The starting design is a 76-residue minibinder modelled against universal stress protein F from Enterobacteriaceae.

Target sequence: MTRKLLIPVDVTESELAHTIITHTQNESRFDTAEIHFLSVVQPFPYYPALGGRHSVHIPSIDELVDDARKTLEKTVRNFELPDVKTFVHVIAGSPKDKILEMAEKLSIDLIIISSRRDKFTKFLLGSTTSAVVRHAECPVLVVR

Starting binder: HHNHRPGQRQLFIIRLRIRNEDGKIIPALIIIEVDGDETDDEVYEQARLIVEEILNADDDPDDEIVEAVIEIEDLD

Computed backbone of the complex, before any changes:
């Protein structure tokens, strides 16, 4: 049996990926054929400048995707997975929706997701993680 | 009954079984390392809040948590 893993990474908080490096390495030593890393980006809200003569560059979605891909590729190198096929995906949209859609599309066998520890209270996973745990059709490992 | 000593690192493990819209039971595993400053009551309350957050992540009546088991393991 060969497994496919999905590792969502928030490129705006790429330090959270450090919490799952060891767990991902351990899972790669079992019957793991592919590891798919996914970052989901959302466009910036636009704020017209109030008065004045300056223009503000607002990144396009294509620029956000390109930047996120570079960050994700750097993050993936920290996982040090030389013996397993790795794939990098960057998609625009809602994080919870795209994680669930990707898991179904690729027939993912396990989602490994890090959860922010100190953002709100130590008791909450956050809306993306809790929705993924609630609605995934494959096992989910949450590491905090 | 778990003996908690201050400064003892612990894994807080929540094992869930969730019935999805197709009726299939899906396991989920949540692992949290805590630094040992919390009482057993605080750890169990943290687990309860996490389970409630997952339960309320969507108002879809077709999904449900059918089982939640909470465990504490010492790391050291």
């Amino acid at each position: 049996m060969t497994r496919k893993l999905l590792i969502p990474v928030d490129v705006t908080e790429s330090e959270l990926a450090h919490t799952i490096i060891t767990h991902t390495q351990n899972e790669s030593r079992f019957d793991t054929a592919e590891i798919h890393f996914l970052s989901v980006v959302q466009p910036f809200p636009y704020y017209p400048a109030l008065g004045g003569r300056h223009s503000v560059h607002i990144p396009s979605i294509d620029e956000l995707v390109d930047d996120a891909r570079k960050t994700l590729e750097k993050t993936v190198r920290n996982f040090e997975l030389p013996d397993v096929k790795t794939f990098v995906h960057v998609i625009a949209g809602s994080p919870k929706d795209k994680i669930l859609e990707m898991a179904e599309k690729l027939s993912i066998d396990l989602i490994i997701i890090s959860s922010r520890r100190d953002k709100f209270t130590k008791f909450l996973l956050g809306s993306t993680t809790s929705a993924v745990v609630r609605h995934a059709e494959c096992p989910v490992l949450v590491v905090r | 009954h778990h003996n908690h000593r201050p400064g003892q690192r612990q894994l807080f493990i929540i094992r869930l079984r969730i019935r999805n819209e197709d009726g299939k039971i899906i396991p989920a595993l949540i692992i949290i390392e805590v630094d040992g400053d919390e009482t057993d009551d605080e750890v169990y309350e943290q687990a309860r809040l996490i389970v409630e957050e997952i339960l309320n992540a969507d108002d879809d009546p077709d999904d449900e948590i059918v089982e939640a088991v909470i465990e504490i393991e010492d790391l050291d």

The binder lays its second strand alongside the target's last strand, with binder L29 and I31 making backbone hydrogen bonds to target V140, V142 and R144. The binder's helix covers the target's hydrophobic loop residues F123, L124 and L125, and the loop after that helix meets target R134 and H135. Throughout, residues numbered 76 or lower are the binder's, and higher numbers are the target's. Every structure and every shift in binding here comes from computation, not experiment.

## Design 1: E53W

Binder E53, in the helix, rests against target L124, L125 and S130 and hydrogen-bonds to the backbone of L125 and G126. According to the prediction, the E53W variant binds worse than the starting design, which remains the current lead. The variant has no reliable bound arrangement. A carboxylate can accept hydrogen bonds from backbone amides, and bulky tryptophan probably cannot fill that role.

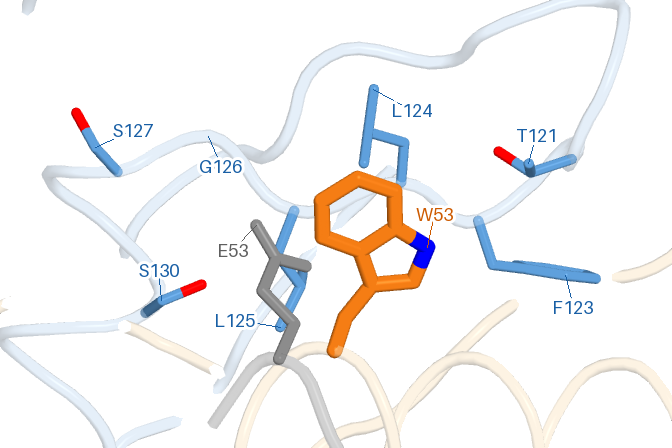
E53W near target L124, L125, G126 and S130, with the old side chain gray, the new one orange and target residues blue. Each close-up shows one of several predicted models, with close polar atoms joined by dashes; the discussion ignores those that don't recur across predictions.

## Design 2: E21K

Binder E21 sits in a loop with no lasting target contact. As I read the prediction, E21K is a gain for binding. The lysine forms a salt bridge with target E137, which also lies near binder D22, so a positive charge plausibly relieves an acidic neighborhood. E21K is carried forward.

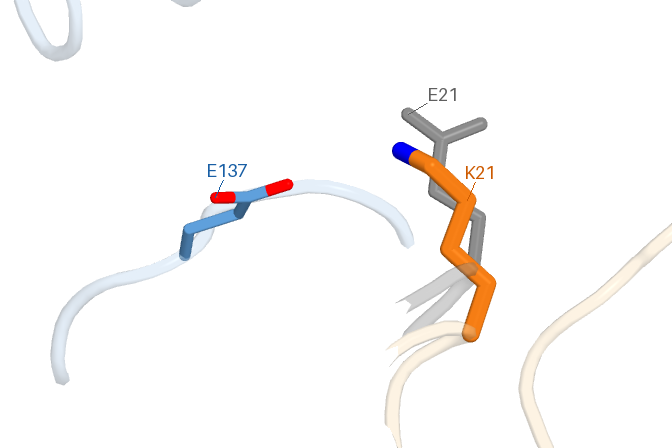
E21K beside target E137.

## Design 3: P27H

Binder P27, in the second strand, lies against target P139 and shares a backbone hydrogen bond with V140. For P27H, the predicted call is worse than the current lead. Histidine only grazes target A136 and C138, while binder I18 loses V133 and I26 loses C138. Proline's compact, rigid ring may help seat this end of the strand, and it stays.

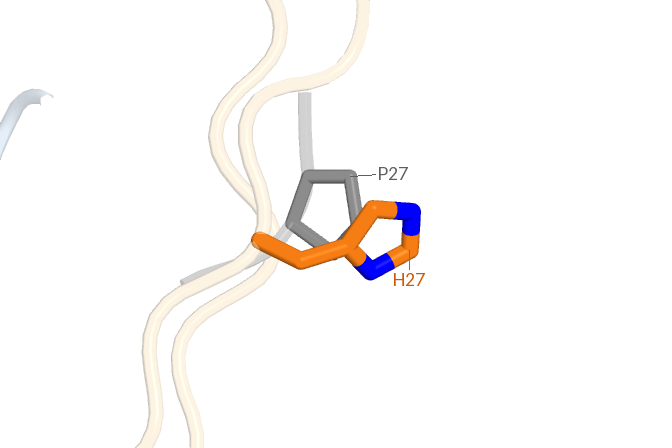
P27H, with the old binder laid onto the new pose and no target residue near enough to draw.

## Design 4: I26F

Next door, binder I26 touches target E137 and C138. The I26F variant is predicted to bind less well than the current lead. Phenylalanine reaches the same residues, so the contacts do not explain the loss, though isoleucine's branched shape may suit this strand position better. I26 is kept.

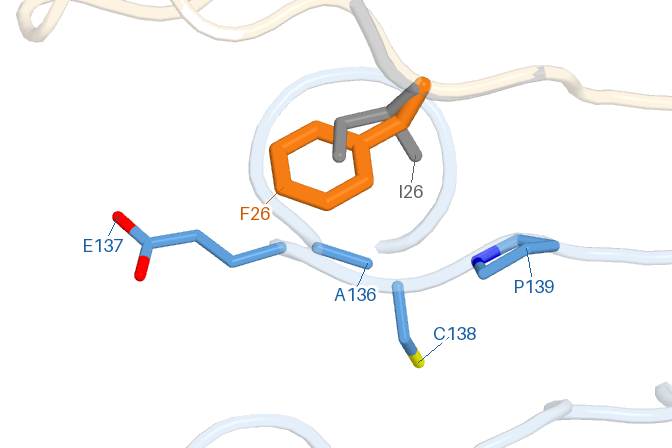
I26F beside target A136, E137, C138 and P139.

## Design 5: D58L

Binder D58, in the loop after the helix, leans on target H135 and hydrogen-bonds to it. The way I see the model, D58L is a large loss for binding. No dependable placement of the binder emerges. Leucine is similar in shape to aspartate but has neither its charge nor its hydrogen bonding, which suggests that this spot needs polar chemistry. The current lead stands.

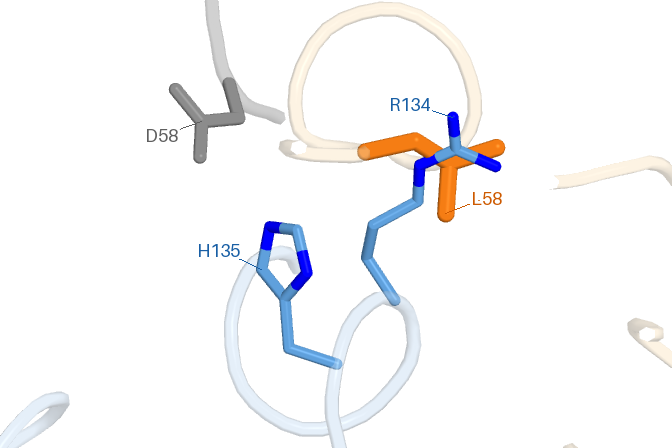
D58L laid onto the earlier design's pose, near target R134 and H135.

## Design 6: L49E+E64I

Binder L49, in the helix, contacts target F123, while E64, in the third strand, just brushes R134. The computed verdict on L49E+E64I is far worse, and neither substitution is kept. The model cannot place this variant with confidence. A charge beside F123 or the loss of an acid near R134 could be responsible, but the two cannot be separated.

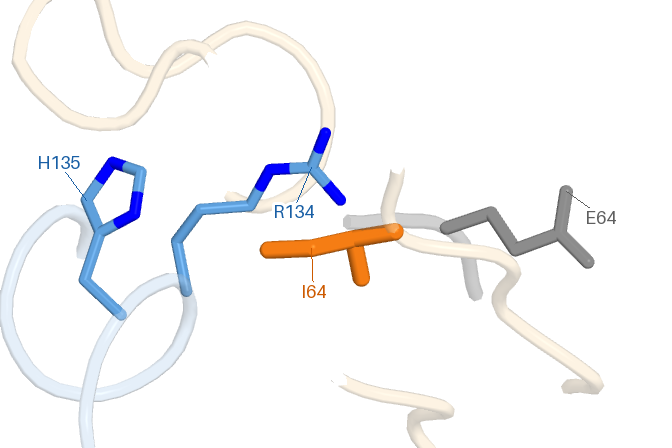
E64I laid onto the earlier design's pose, near target R134 and H135.

## Design 7: D63V

Binder loop residue D63 hydrogen-bonds to target R134 through its backbone. According to the prediction, D63V binds better than the current lead. Valine packs against R134, and binder D58 gains a salt bridge to the same arginine. Arginine has a hydrocarbon stem as well as a charged tip, so a nonpolar neighbor may help position it for D58. D63V is carried forward.

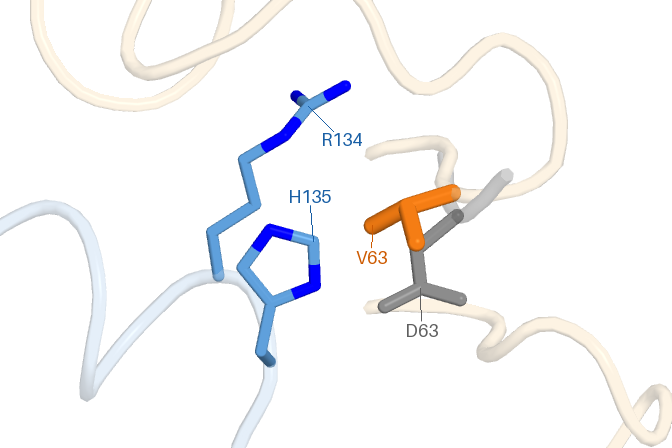
D63V beside target R134 and H135.

## Design 8: I26M

Binder I26 still rests on target E137 and C138. I read I26M as a predicted loss for binding. Methionine keeps both contacts, but binder E53 and I54 lose their packing against target S130, and L55 loses its backbone hydrogen bond to R134. A more flexible side chain may let the binder shift. Isoleucine stays.

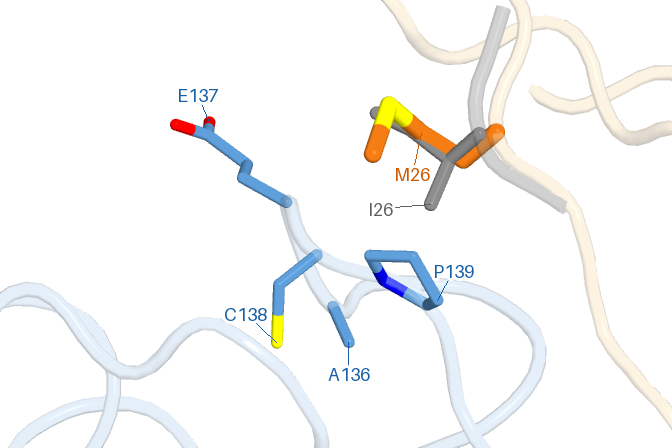
I26M beside target A136, E137, C138 and P139.

## Design 9: L55D+A57V

Binder L55, in the helix, hydrogen-bonds through its backbone to target R134, and loop residue A57 touches S130. For L55D+A57V, the predicted call is better, making this the current lead. D55 keeps the backbone bond and adds a salt bridge to R134, while V57 covers S130, A131 and R134. Binder E53 gains a hydrogen bond to S130 and K21 regains its bridge to E137, which had lapsed, although L49 leaves F123. Charge pairing and fuller packing could both contribute, and neither is tested alone.

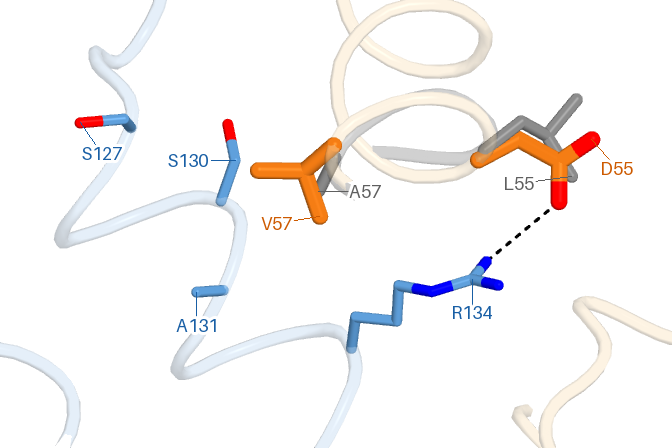
L55D+A57V near target S127, S130, A131 and R134.

## Design 10: F12L+A28S

Binder F12, in the first strand, has no persistent target contact, and A28, in the second, skims target V133 and V140. The F12L+A28S variant is predicted to bind better, and both substitutions join the current lead. S28 sits against V140 and hydrogen-bonds to its backbone, and binder D58 now packs against R134. The backbone bonds from binder P27 to V140 and from E33 to R117 disappear. Serine offers the visible explanation, but L12, still without a steady contact, could act through the binder's fold.

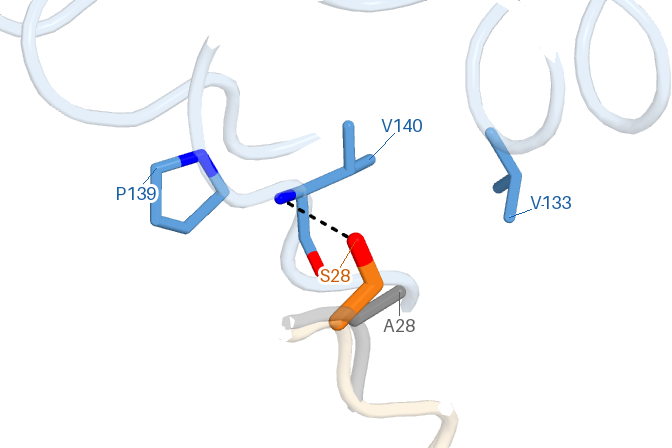
A28S beside target V133, P139 and V140.

## Design 11: S28A+Q46Y

Binder S28 bonds to the backbone of target V140, and Q46, in the helix, lies against F123. As I read the prediction, S28A+Q46Y makes little difference to binding, so the current lead stands. Y46 still touches F123. Alanine gives up the serine's hydrogen bond, while binder P27 recovers its own to V140. Either that trade is roughly even or tyrosine offsets a loss.

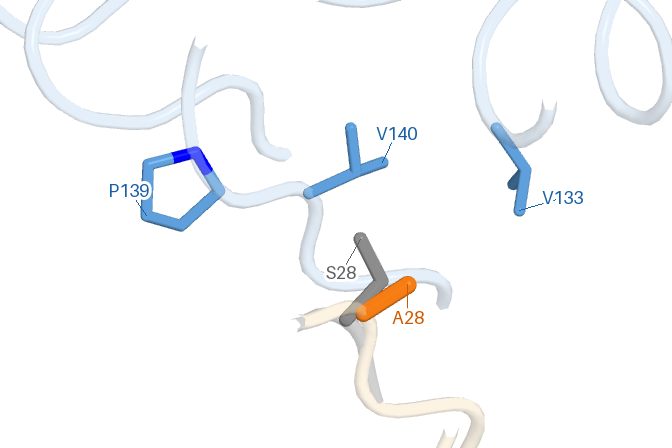
S28A beside target V133, P139 and V140.

## Design 12: S28L+Q46Y

The same binder positions change again, S28 against target V140 and Q46 against F123. The computed call on S28L+Q46Y is far worse, and the pair is dropped. L28 presses on V133 and V140, and Y46 stays on F123. Among other shifts, binder I26 loses P139, I54 loses S130 and D58 loses its backbone bond to R134. Only position 28 differs from design 11, which implicates leucine, probably because it is too large for the space.

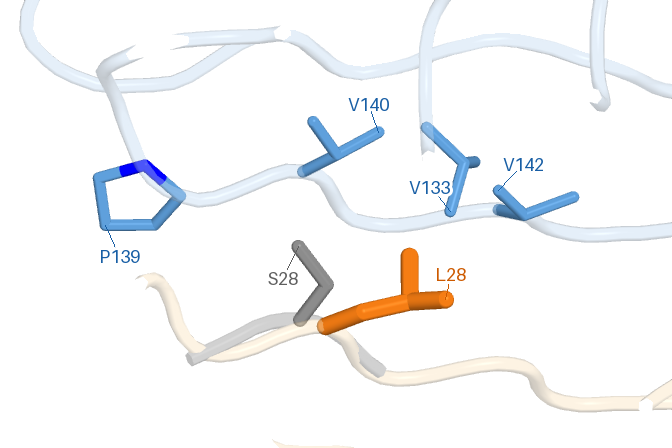
S28L beside target V133, P139, V140 and V142.

## Design 13: I26S+V57E

Binder I26 now spans target E137, C138 and P139, while V57 covers S130, A131 and R134. According to the prediction, I26S+V57E binds worse than the current lead, so neither is kept. Serine hardly reaches isoleucine's partners, whereas E57 retains the packing and adds a salt bridge to target K96. The K21 bridge and the bond from E53 to S130 are lost. Reduced packing at 26 is a plausible cause, though E57 may share the blame.

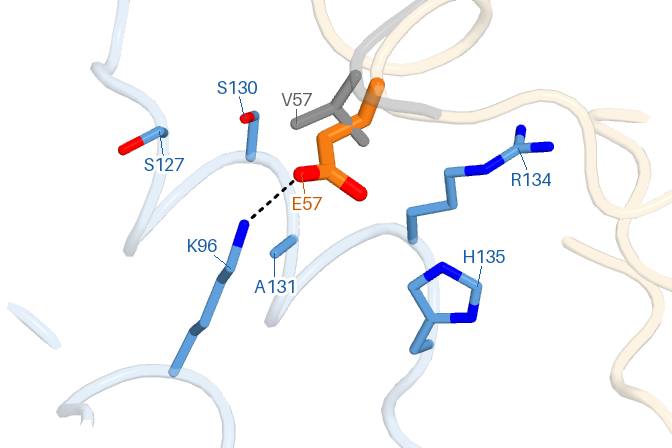
V57E near target K96, S130, A131 and R134.

## Design 14: L29K

Binder L29 pairs its backbone with target V140 and V142 and touches L141. The way I see it, L29K is a non-event for predicted binding. Lysine preserves all these contacts, presumably because the hydrogen bonds need only the backbone and its long stem can stand in for leucine. The current lead retains L29.

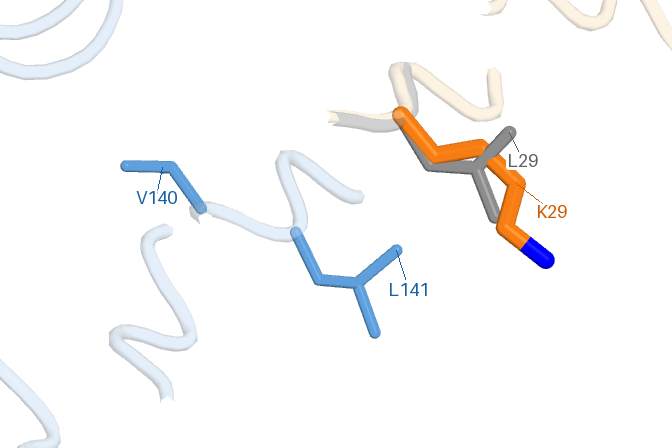
L29K beside target V140 and L141.

## Design 15: V63E

Binder V63 nestles against target R134 and H135. For V63E, the modelled verdict is worse. Glutamate hydrogen-bonds to H135 and, through its backbone, to R134, but valine's packing is gone. Binder D58 also stops packing against R134, and V34 leaves F123. Together with design 7, this suggests that nonpolar contact serves better here than another acid. Valine stays.

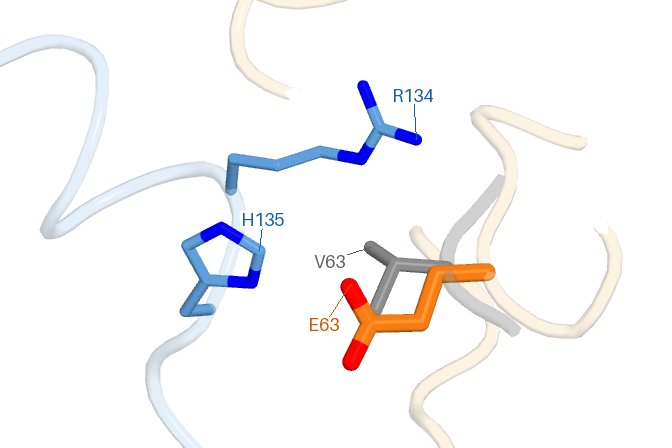
V63E beside target R134 and H135.

## Design 16: I26Y+D35E

Binder I26 lies across target E137, C138 and P139, and loop residue D35 only grazes R117. The I26Y+D35E variant is expected to bind worse than the current lead and is set aside. Tyrosine misses P139, and E35 has no stable contact. Binder N20 gains hydrogen bonds to the backbone of target H135 and A136, but K21 loses its bridge and V34 leaves F123. A poorly fitting ring would echo design 4, although D35E cannot be excluded.

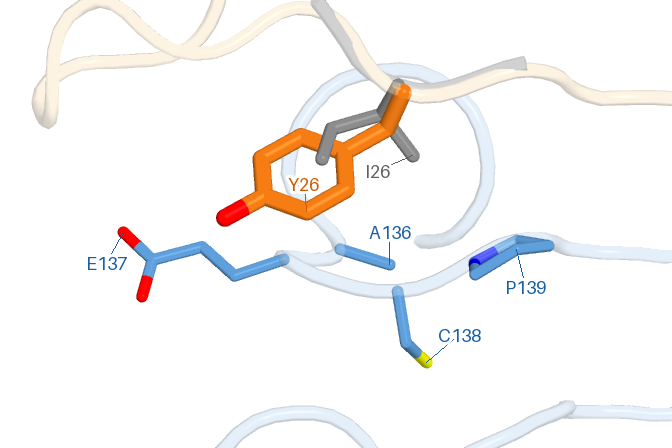
I26Y beside target A136, E137, C138 and P139.

## Design 17: V63I

Binder V63, packed against target R134 and H135, becomes isoleucine. I read V63I as about neutral for predicted binding, so valine remains. Isoleucine touches the same pair, consistent with a site that accepts either branched, nonpolar residue. The K21 bridge, the bond from E53 to S130 and the packing of D60 on H135 all drop out, a reminder that a lost contact does not always carry a visible cost.

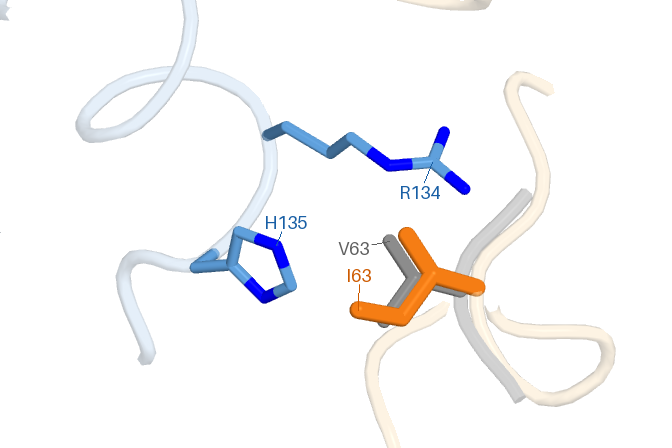
V63I beside target R134 and H135.

## The resulting binder

The best design overall is design 10, which carries F12L+E21K+A28S+L55D+A57V+D63V and is predicted to bind far better than the starting design, with a confidently modelled interface.

Final binder: HHNHRPGQRQLLIIRLRIRNKDGKIIPSLIIIEVDGDETDDEVYEQARLIVEEIDNVDDDPDVEIVEAVIEIEDLD

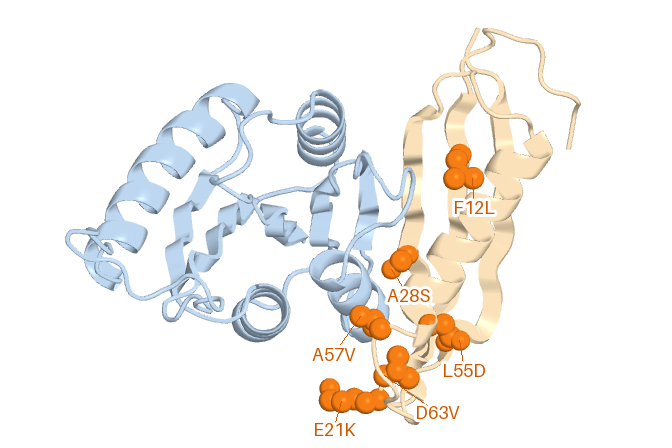
The whole final complex, with the target pale blue, the binder pale orange and side chains that differ from the start as orange spheres.

The predictions favor a binder that pairs with the target's last strand through the backbone of positions 29 and 31, with leucine or lysine tolerated at 29. Nearby, they prefer isoleucine at 26, proline at 27, a small serine or alanine at 28, and lysine at 21 facing target E137. On the helix, binder I50 and I54 cover the hydrophobic patch around target L125, while glutamate at 53 engages that loop's backbone.

Around target R134 and H135, the favored arrangement mixes acids at binder 55 and 58 with branched, nonpolar side chains at 57 and 63, though the evidence for 55 and 57 is joint. The predictions argue against aromatic residues or methionine at 26, histidine at 27, leucine's bulk at 28, an acid at 63, and hydrophobic replacements for E53 or D58.